# Mutating an antibody Fv against a Haloarcula protein

The target was a halobacterial output domain-containing protein from Haloarcula.

Target sequence: MHIHSDESDEVDAERRYNRVLSAIYQQTSPMQRPGVTLETVCLTLVAHGSFERTGVKASLQAALDNDDAIAYKDEDGQLRFALLTDDSVDRLVAEYPEVADHDTIREYREDP

Starting Fv, numbered sequentially along each chain: VH: EVQLVQSGAEVKKPGESLKISCKGSGYTFTNPRIGWVRQMPGKGLEWMGIIYLFTGDTRYSPSFQGQVTISADKSISTAYLQWSSLKASDTAMYYCARYTRVKRSYKFWGQGTLVTVSS VL: DIVMTQSPDSLAVSLGERATINCKSSQSVYRSSLNRNYLAWYQQKPGQPPKLLIYWASTRASGVPDRFSGSGSGTDFTLTISSLQAEDVAVYYCQQTGSYPFTFGQGTKVEIK

Predicted structure:
Amino acid sequence: MHIHSDESDEVDAERRYNRVLSAIYQQTSPMQRPGVTLETVCLTLVAHGSFERTGVKASLQAALDNDDAIAYKDEDGQLRFALLTDDSVDRLVAEYPEVADHDTIREYREDP
Amino acid sequence: EVQLVQSGAEVKKPGESLKISCKGSGYTFTNPRIGWVRQMPGKGLEWMGIIYLFTGDTRYSPSFQGQVTISADKSISTAYLQWSSLKASDTAMYYCARYTRVKRSYKFWGQGTLVTVSS
Amino acid sequence: DIVMTQSPDSLAVSLGERATINCKSSQSVYRSSLNRNYLAWYQQKPGQPPKLLIYWASTRASGVPDRFSGSGSGTDFTLTISSLQAEDVAVYYCQQTGSYPFTFGQGTKVEIK
Repeated sequence: MHIHSDESDEVDAERRYNRVLSAIYQQTSPMQRPGVTLETVCLTLVAHGSFERTGVKASLQAALDNDDAIAYKDEDGQLRFALLTDDSVDRLVAEYPEVADHDTIREYREDP
Repeated sequence: EVQLVQSGAEVKKPGESLKISCKGSGYTFTNPRIGWVRQMPGKGLEWMGIIYLFTGDTRYSPSFQGQVTISADKSISTAYLQWSSLKASDTAMYYCARYTRVKRSYKFWGQGTLVTVSS
Repeated sequence: DIVMTQSPDSLAVSLGERATINCKSSQSVYRSSLNRNYLAWYQQKPGQPPKLLIYWASTRASGVPDRFSGSGSGTDFTLTISSLQAEDVAVYYCQQTGSYPFTFGQGTKVEIK
């Protein structure tokens, strides 16, 4: 006897994408470094949630591809992910001045 | 992933008002830009305008300025296209599409809303 | 407004042969700050919304087959389909996003000869 989930693959992927963006938003604090690590996202969505690590990585890559998020390296060389919003970009540039020269940040800031 | 779902087809008479919708998912964190595109029967694509979903800021093509109203309800991630008084020449397919700010292109499109205006 | 003019309006190409579509803008869509041409190409099949093929004049969108390529700079741009397939029968549009309003070309219909 099989227990069937009623959710489609598209609904699951849409839900996962939204949860990845939400995780980045919720785990970004004015008191901490801007952006979050993959491990922070996975702790929230894989260890304590219902998603697989490969799916979470795919949604994160999609967020980068869709201009919803940016990846950058912090001062320890750790890869972090921040939302591409005015507030997030302003904070990144203020805390990591070299980020202002990142192609994605320049494109974002020069958009009409 | 990202989906845009538009309201259903409309059959209207000249002089009637209409408001069609474009609902996205997961936009409350990023302030996406939603564009509207008209395609008259057998014709090409026409850019009508764009709206920042979260702030409501809009920009219109000069050809459509004053002819339509673009608006949004950020609480339900929805953009709208609205006519106060339809004309037969408003008969067309209307698409919404999501602008990507860095790549500056429209990757995600709604399925379209066919609007037919006839007496 | 930047006027986008495509040529030809239609073309018929044999299966497996090259299709070439031109797009010319009335003003440059080049931005020197990042060396970008803000020119996109879309494919539209009957009864479907447009599908993004190319952005930044020459970069393929994710999932777009290798046979599609974009080239050009400034005001003159080309979409090339290196080996036309049956599923490539569509209308193709260029669009500039260098400045508002983000105008489209009039479209080029591609058919199998």

Nothing was measured in the laboratory; every structure and every effect described here was computed.

## Heavy-chain R104N

Heavy-chain R104N was predicted to weaken binding greatly. In the parent, the best design so far, this CDR-H3 arginine formed a salt bridge with target D111 and a hydrogen bond to the backbone of target E110. The variant could not be placed reliably on the target. Asparagine is polar but short and neutral, so it probably lacked the reach and charge that suited this acidic C-terminal tail. The starting design remained the parent.

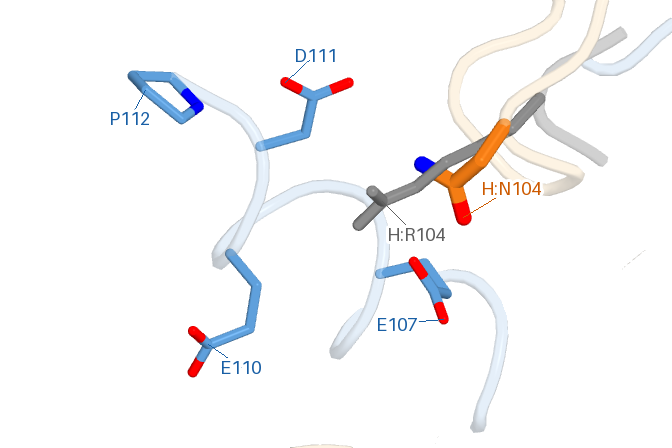
Heavy-chain R104N is shown with the old side chain in gray, the new one in orange, and target E107, E110, D111 and P112 in blue. In every panel, a dashed line is a polar contact in that particular model; the text goes by what most predictions agree on, which may be fewer bonds.

## Heavy-chain R101M

The calculation strongly disfavored heavy-chain R101M. Also in CDR-H3, R101 had paired with target D86 and D111, hydrogen-bonded to target Y108 and its backbone, and lain against Y108 and D111. With methionine, the model found no dependable binding mode. Methionine can mimic the nonpolar stem of arginine but not its charged, hydrogen-bonding tip, which suggested that packing alone was insufficient here.

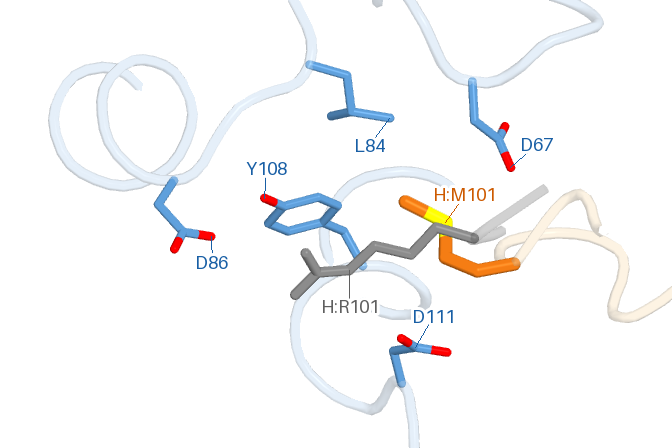
Heavy-chain R101M is shown with target D67, L84, D86, Y108 and D111.

## Heavy-chain R98K+R101G and light-chain L34P

Predicted affinity was far lower with heavy-chain R98K+R101G and light-chain L34P. Besides stripping away the R101 side chain, this variant altered heavy-chain R98, the salt-bridge partner of target D68, and light-chain L34, which rested against target R106 and E107 from CDR-L1. No trustworthy arrangement of the complex emerged. Given the R101M result, glycine at that position might have been enough to cause the decline, so the lysine and proline could not be judged separately.

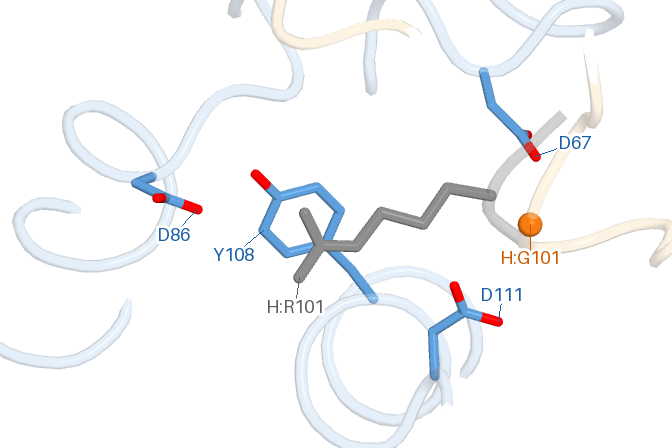
Heavy-chain R101G is shown with target D67, D86, Y108 and D111.

## Heavy-chain T30Q+V102Y and light-chain L34H

Together, heavy-chain T30Q+V102Y and light-chain L34H were predicted to destabilize the complex severely. Heavy-chain T30, in CDR-H1, had touched target D68 and T85. Heavy-chain V102, in CDR-H3, had nestled among target D67, T104, E107 and Y108, with its backbone hydrogen-bonded to D67. The variant's position on the target was too uncertain to assign new contacts. Tyrosine may have crowded the space that valine filled, although the glutamine or the light-chain histidine could also have been responsible.

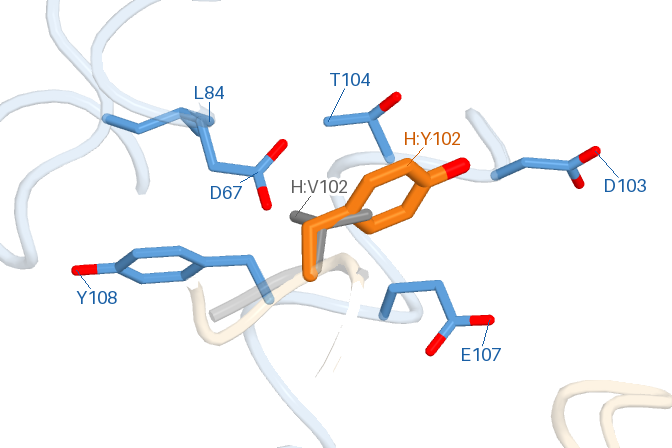
Heavy-chain V102Y is shown with the variant overlaid on the parent's pose, among target D67, T104, E107 and Y108.

## Heavy-chain R98P

Heavy-chain R98P was predicted to be very harmful. It removed the charge that paired with target D68 at the base of CDR-H3, and again no reliable complex was obtained. Proline also restricts the backbone and lacks an amide hydrogen. The result could therefore have reflected the missing salt bridge, a distorted loop, or both.

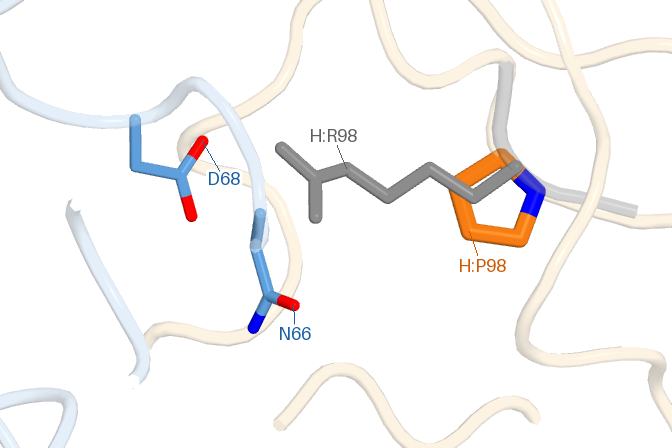
Heavy-chain R98P is shown near target N66 and D68, with the variant overlaid on the parent's pose.

## Light-chain S33G

Light-chain S33G was predicted to be harmless, leaving binding about the same. The CDR-L1 serine had hydrogen-bonded to target E110 and, through its backbone, to target R106. Glycine kept only the backbone bond, while heavy-chain Q3 and R104 gained contact with target E14 and P112, respectively. The serine hydroxyl thus appeared dispensable, perhaps because water can readily replace such a bond. The mutation was not carried forward.

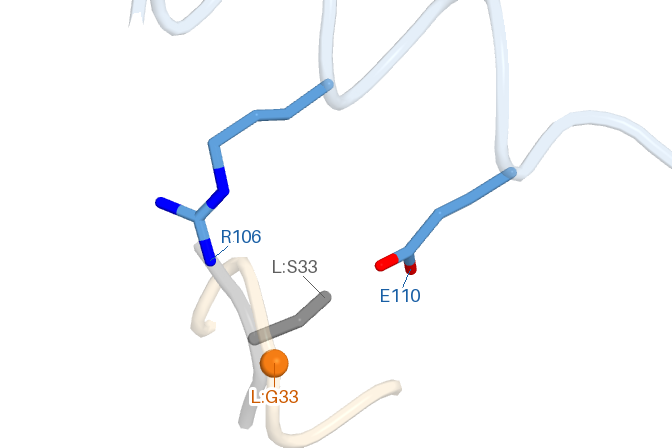
Light-chain S33G is shown with target R106 and E110.

## Light-chain G98Y

The calculation favored light-chain G98Y. This CDR-L3 position only grazed target P112, whether it held glycine or tyrosine. Heavy-chain Q3 came to rest against target E14, but that had also happened with S33G to no benefit, so the contacts did not explain the gain. Replacing a flexible glycine may have steadied the loop. This variant became the parent.

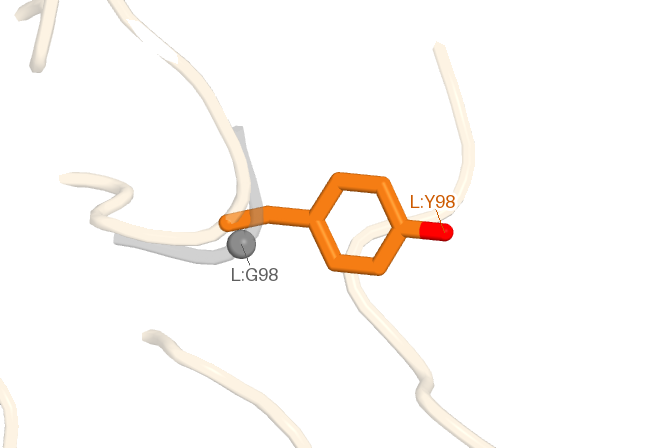
Light-chain G98Y is shown with no target residue near enough to be drawn.

## Heavy-chain F29H+T30V+Y52D

Heavy-chain F29H+T30V+Y52D was predicted to strengthen binding. In the parent, F29 of CDR-H1 lay against target L21, S22, Y25 and L83; histidine gave up that patch and merely brushed target T85. T30 had contacted target L83 and T85, whereas the similarly sized, nonpolar valine contacted D68 and L83. In CDR-H2, Y52 had only skimmed target D111 and P112, and aspartate made no lasting contact.

The neighbors changed too. Heavy-chain Y27 gained contact with target L83, and heavy-chain N31 formed hydrogen bonds to target D68 and the backbone of D67. Meanwhile, hydrogen bonds were lost from heavy-chain Y99 to target D111, from heavy-chain R101 to the side chain of target Y108, and from the heavy-chain V102 backbone to target D67. A better seating of CDR-H1 plausibly outweighed these losses, though no single mutation could be credited. All three were kept in the new parent.

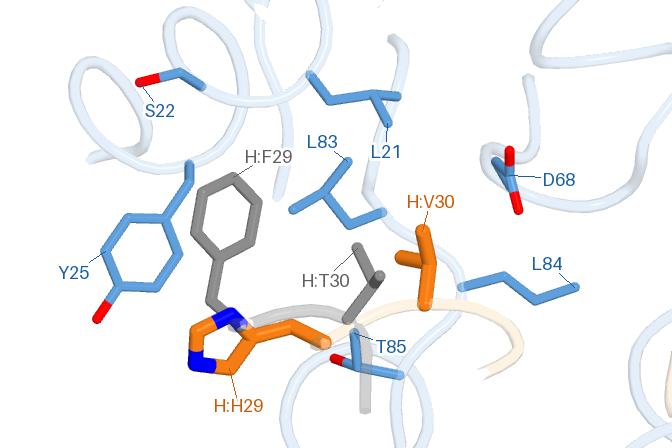
Heavy-chain F29H+T30V is shown with target L21, S22, Y25, D68, L83 and T85.

## Heavy-chain N31S

Predicted affinity was lower with heavy-chain N31S. The asparagine's hydrogen bonds to target D68 and the D67 backbone disappeared, and serine found no stable partner. Its shorter side chain probably could not reach where the amide had. Heavy-chain Y99 and R101 recovered their hydrogen bonds to target D111 and Y108, but this did not make up the difference, and N31 was retained.

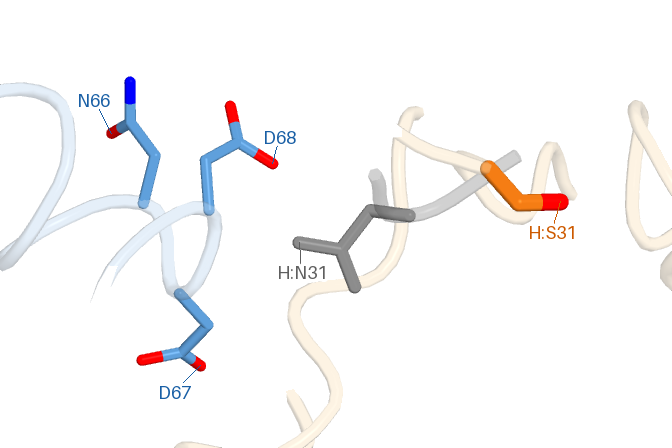
Heavy-chain N31S is shown with target N66, D67 and D68.

## Heavy-chain R33Y

Heavy-chain R33Y was predicted to destabilize the complex. The CDR-H1 arginine had formed a salt bridge with target D111, whereas tyrosine did not engage the target consistently. Heavy-chain V2 and T100 also lost contact with target Y17 and D67, respectively, although heavy-chain Y99 and R101 again regained their hydrogen bonds. A neutral ring was apparently a poor substitute for a positive charge facing the acidic tail.

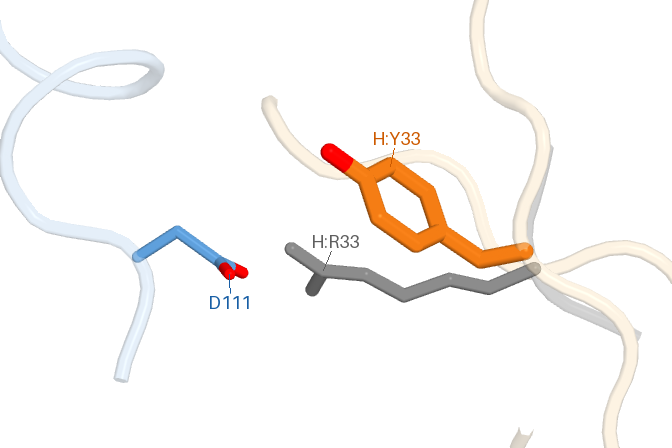
Heavy-chain R33Y is shown with target D111.

## Heavy-chain N31M

The calculation disfavored heavy-chain N31M. Methionine lost the hydrogen bonds to target D67 and D68 and made only glancing contact with target T85. Heavy-chain H29 and V30 picked up target Y25 and L21, and heavy-chain Q3 bonded to target E10, but heavy-chain Y27 left target L83 and light-chain W56 left target E107. Serine had offered polarity without length, and methionine offered length without polarity. Together they suggested that this site called for both.

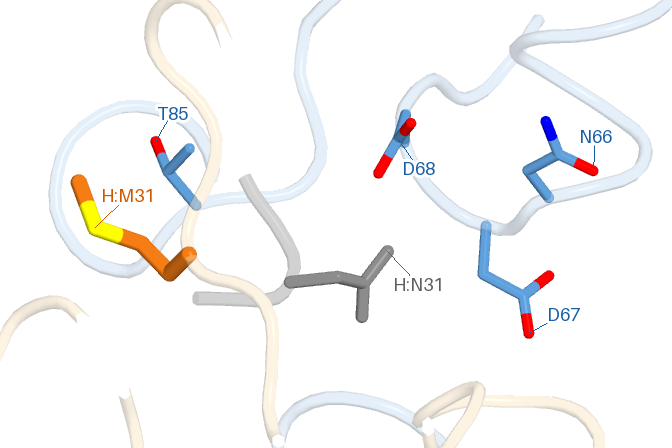
Heavy-chain N31M is shown with target N66, D67, D68 and T85.

## Heavy-chain R104M

Heavy-chain R104M was predicted to weaken binding. In this parent, R104 no longer paired with target D111, but it hydrogen-bonded to the backbone of target E110 and lay against P112. Methionine preserved only the P112 contact. Heavy-chain R101 also lost its salt bridge to target D111 while regaining a bond to Y108, and light-chain Y38 lost its hydrogen bond to target E107. As with R104N, the likely lesson was that a long side chain with a charged, hydrogen-bonding tip helped hold the target's tail in place.

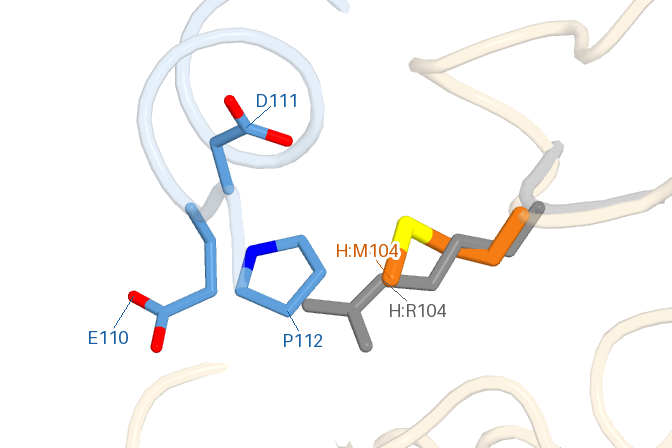
Heavy-chain R104M is shown with target E110, D111 and P112.

## Heavy-chain R101F+R104K+F108N

Heavy-chain R101F+R104K+F108N was predicted to be highly harmful. Phenylalanine at 101 still lay against target Y108 but lost the salt bridges to D86 and D111 and the bond to the Y108 backbone. Lysine at 104, despite its charge, lost the bond to the target E110 backbone and scarcely reached P112. Asparagine at 108 replaced the ring's contact with target N66 by a hydrogen bond, while heavy-chain K107 lost its own bond to N66. The loss of R101 was a likely contributor, but the individual effects were not separated.

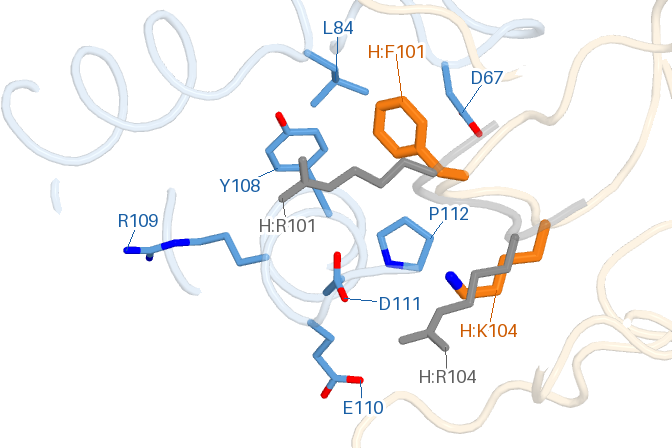
Heavy-chain R101F+R104K is shown with target D67, Y108, E110, D111 and P112.

## Heavy-chain R33Q+R104T and light-chain Y38L

Predicted affinity fell sharply with heavy-chain R33Q+R104T and light-chain Y38L. The original residues had held target D111, E110 and P112, and, through a hydrogen bond from the CDR-L1 tyrosine, target E107. None of the replacements maintained a contact. A bond from light-chain S33 to target E110 did not compensate. Each arginine had already proved sensitive in the calculations, so their combined loss probably mattered, with the leucine's share unknown.

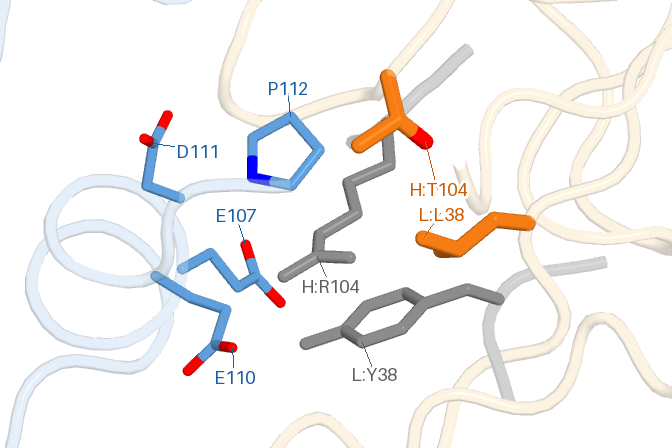
Heavy-chain R104T and light-chain Y38L are shown with target E107, E110, D111 and P112.

## Heavy-chain R101E+K103R and light-chain Y38F

The calculation heavily disfavored heavy-chain R101E+K103R with light-chain Y38F. Glutamate at 101 lost the salt bridges and only grazed target D67 and Y108. Arginine at 103 kept lysine's salt bridge to target D67 and bonded to it through its own backbone, but lost the bond to the target D65 backbone. Light-chain F38, lacking a hydroxyl, let go of target E107. The Fv also shifted, with CDR-H1 gaining target N18, S22 and Y25 and leaving L83 and the D67 backbone. Repulsion between the new glutamate and the target's aspartates was a plausible cause, though it was not isolated.

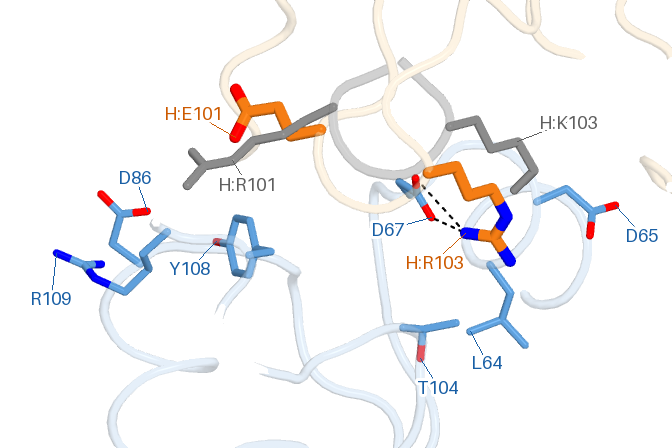
Heavy-chain R101E+K103R is shown with target D65, D67, D86 and Y108.

## Heavy-chain Y27Q+R98D+Y99M

Heavy-chain Y27Q+R98D+Y99M was predicted to weaken binding markedly. Y27 had covered target L21, Y25 and L83, R98 had paired with target D68, and Y99 had lightly touched target P112. None of the new residues engaged the target steadily. Heavy-chain V30 also lost target L83, and heavy-chain N31 lost the target D67 backbone. Removing an aromatic ring from a hydrophobic patch and reversing the charge beside target D68 could each have contributed.

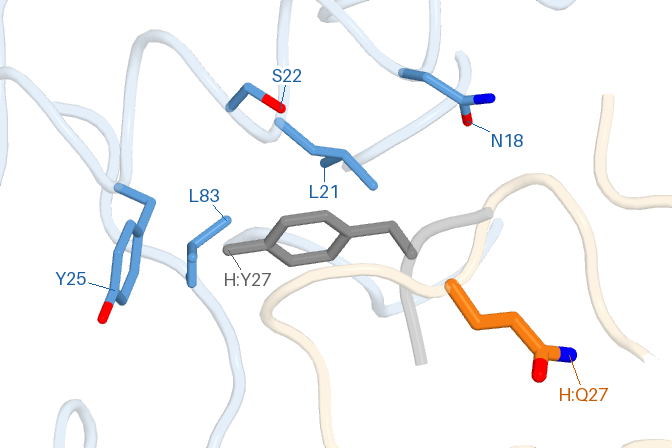
Heavy-chain Y27Q is shown with target N18, L21, S22, Y25 and L83.

## The resulting design

The best design carried heavy-chain F29H+T30V+Y52D and light-chain G98Y. Its interface was modelled with confidence, and its predicted binding was far stronger than that of the starting Fv.

Final sequence: VH: EVQLVQSGAEVKKPGESLKISCKGSGYTHVNPRIGWVRQMPGKGLEWMGIIDLFTGDTRYSPSFQGQVTISADKSISTAYLQWSSLKASDTAMYYCARYTRVKRSYKFWGQGTLVTVSS VL: DIVMTQSPDSLAVSLGERATINCKSSQSVYRSSLNRNYLAWYQQKPGQPPKLLIYWASTRASGVPDRFSGSGSGTDFTLTISSLQAEDVAVYYCQQTYSYPFTFGQGTKVEIK

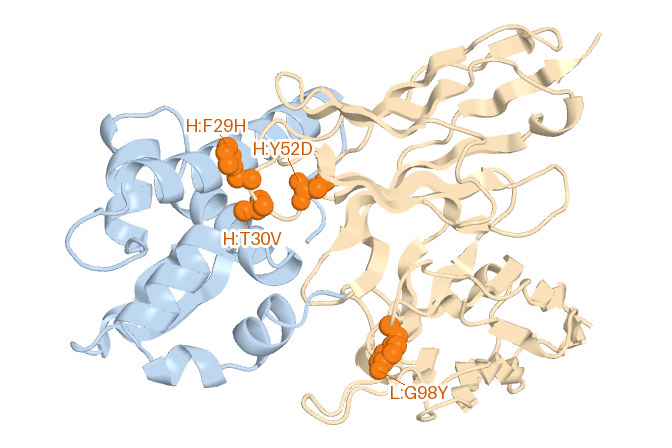
The whole final complex is shown with the target in pale blue, the Fv in pale orange, and the side chains that differ from the start as orange spheres.

## What the predictions favored against this target

Above all, the predictions favored positive side chains facing the target's acidic loops and tail. Single mutations supported arginine at heavy-chain 101 for target D86 and D111, at 33 for D111, and at 104 for the E110 backbone and P112. Heavy-chain R98, opposite target D68, was also favored, though its only single replacement was proline. Heavy-chain N31 suited target D67 and D68 better than either a shorter polar or a longer nonpolar residue.

Other contacts were present in the best design but were never tested alone. Heavy-chain Y27 and V30 supplied aromatic and aliphatic surface around target L83, compact V102 fitted beside target Y108, and K103 paired with target D67. Light-chain R31 paired with target E110, while light-chain R36 and Y38 offered a charge and a hydroxyl to target E107.

The changes to avoid, by these calculations, were neutralizing or reversing the interface arginines and trading well-placed hydrogen bonds for packing alone. Room for change lay at light-chain S33 and G98 and, as a group, at heavy-chain F29, T30 and Y52.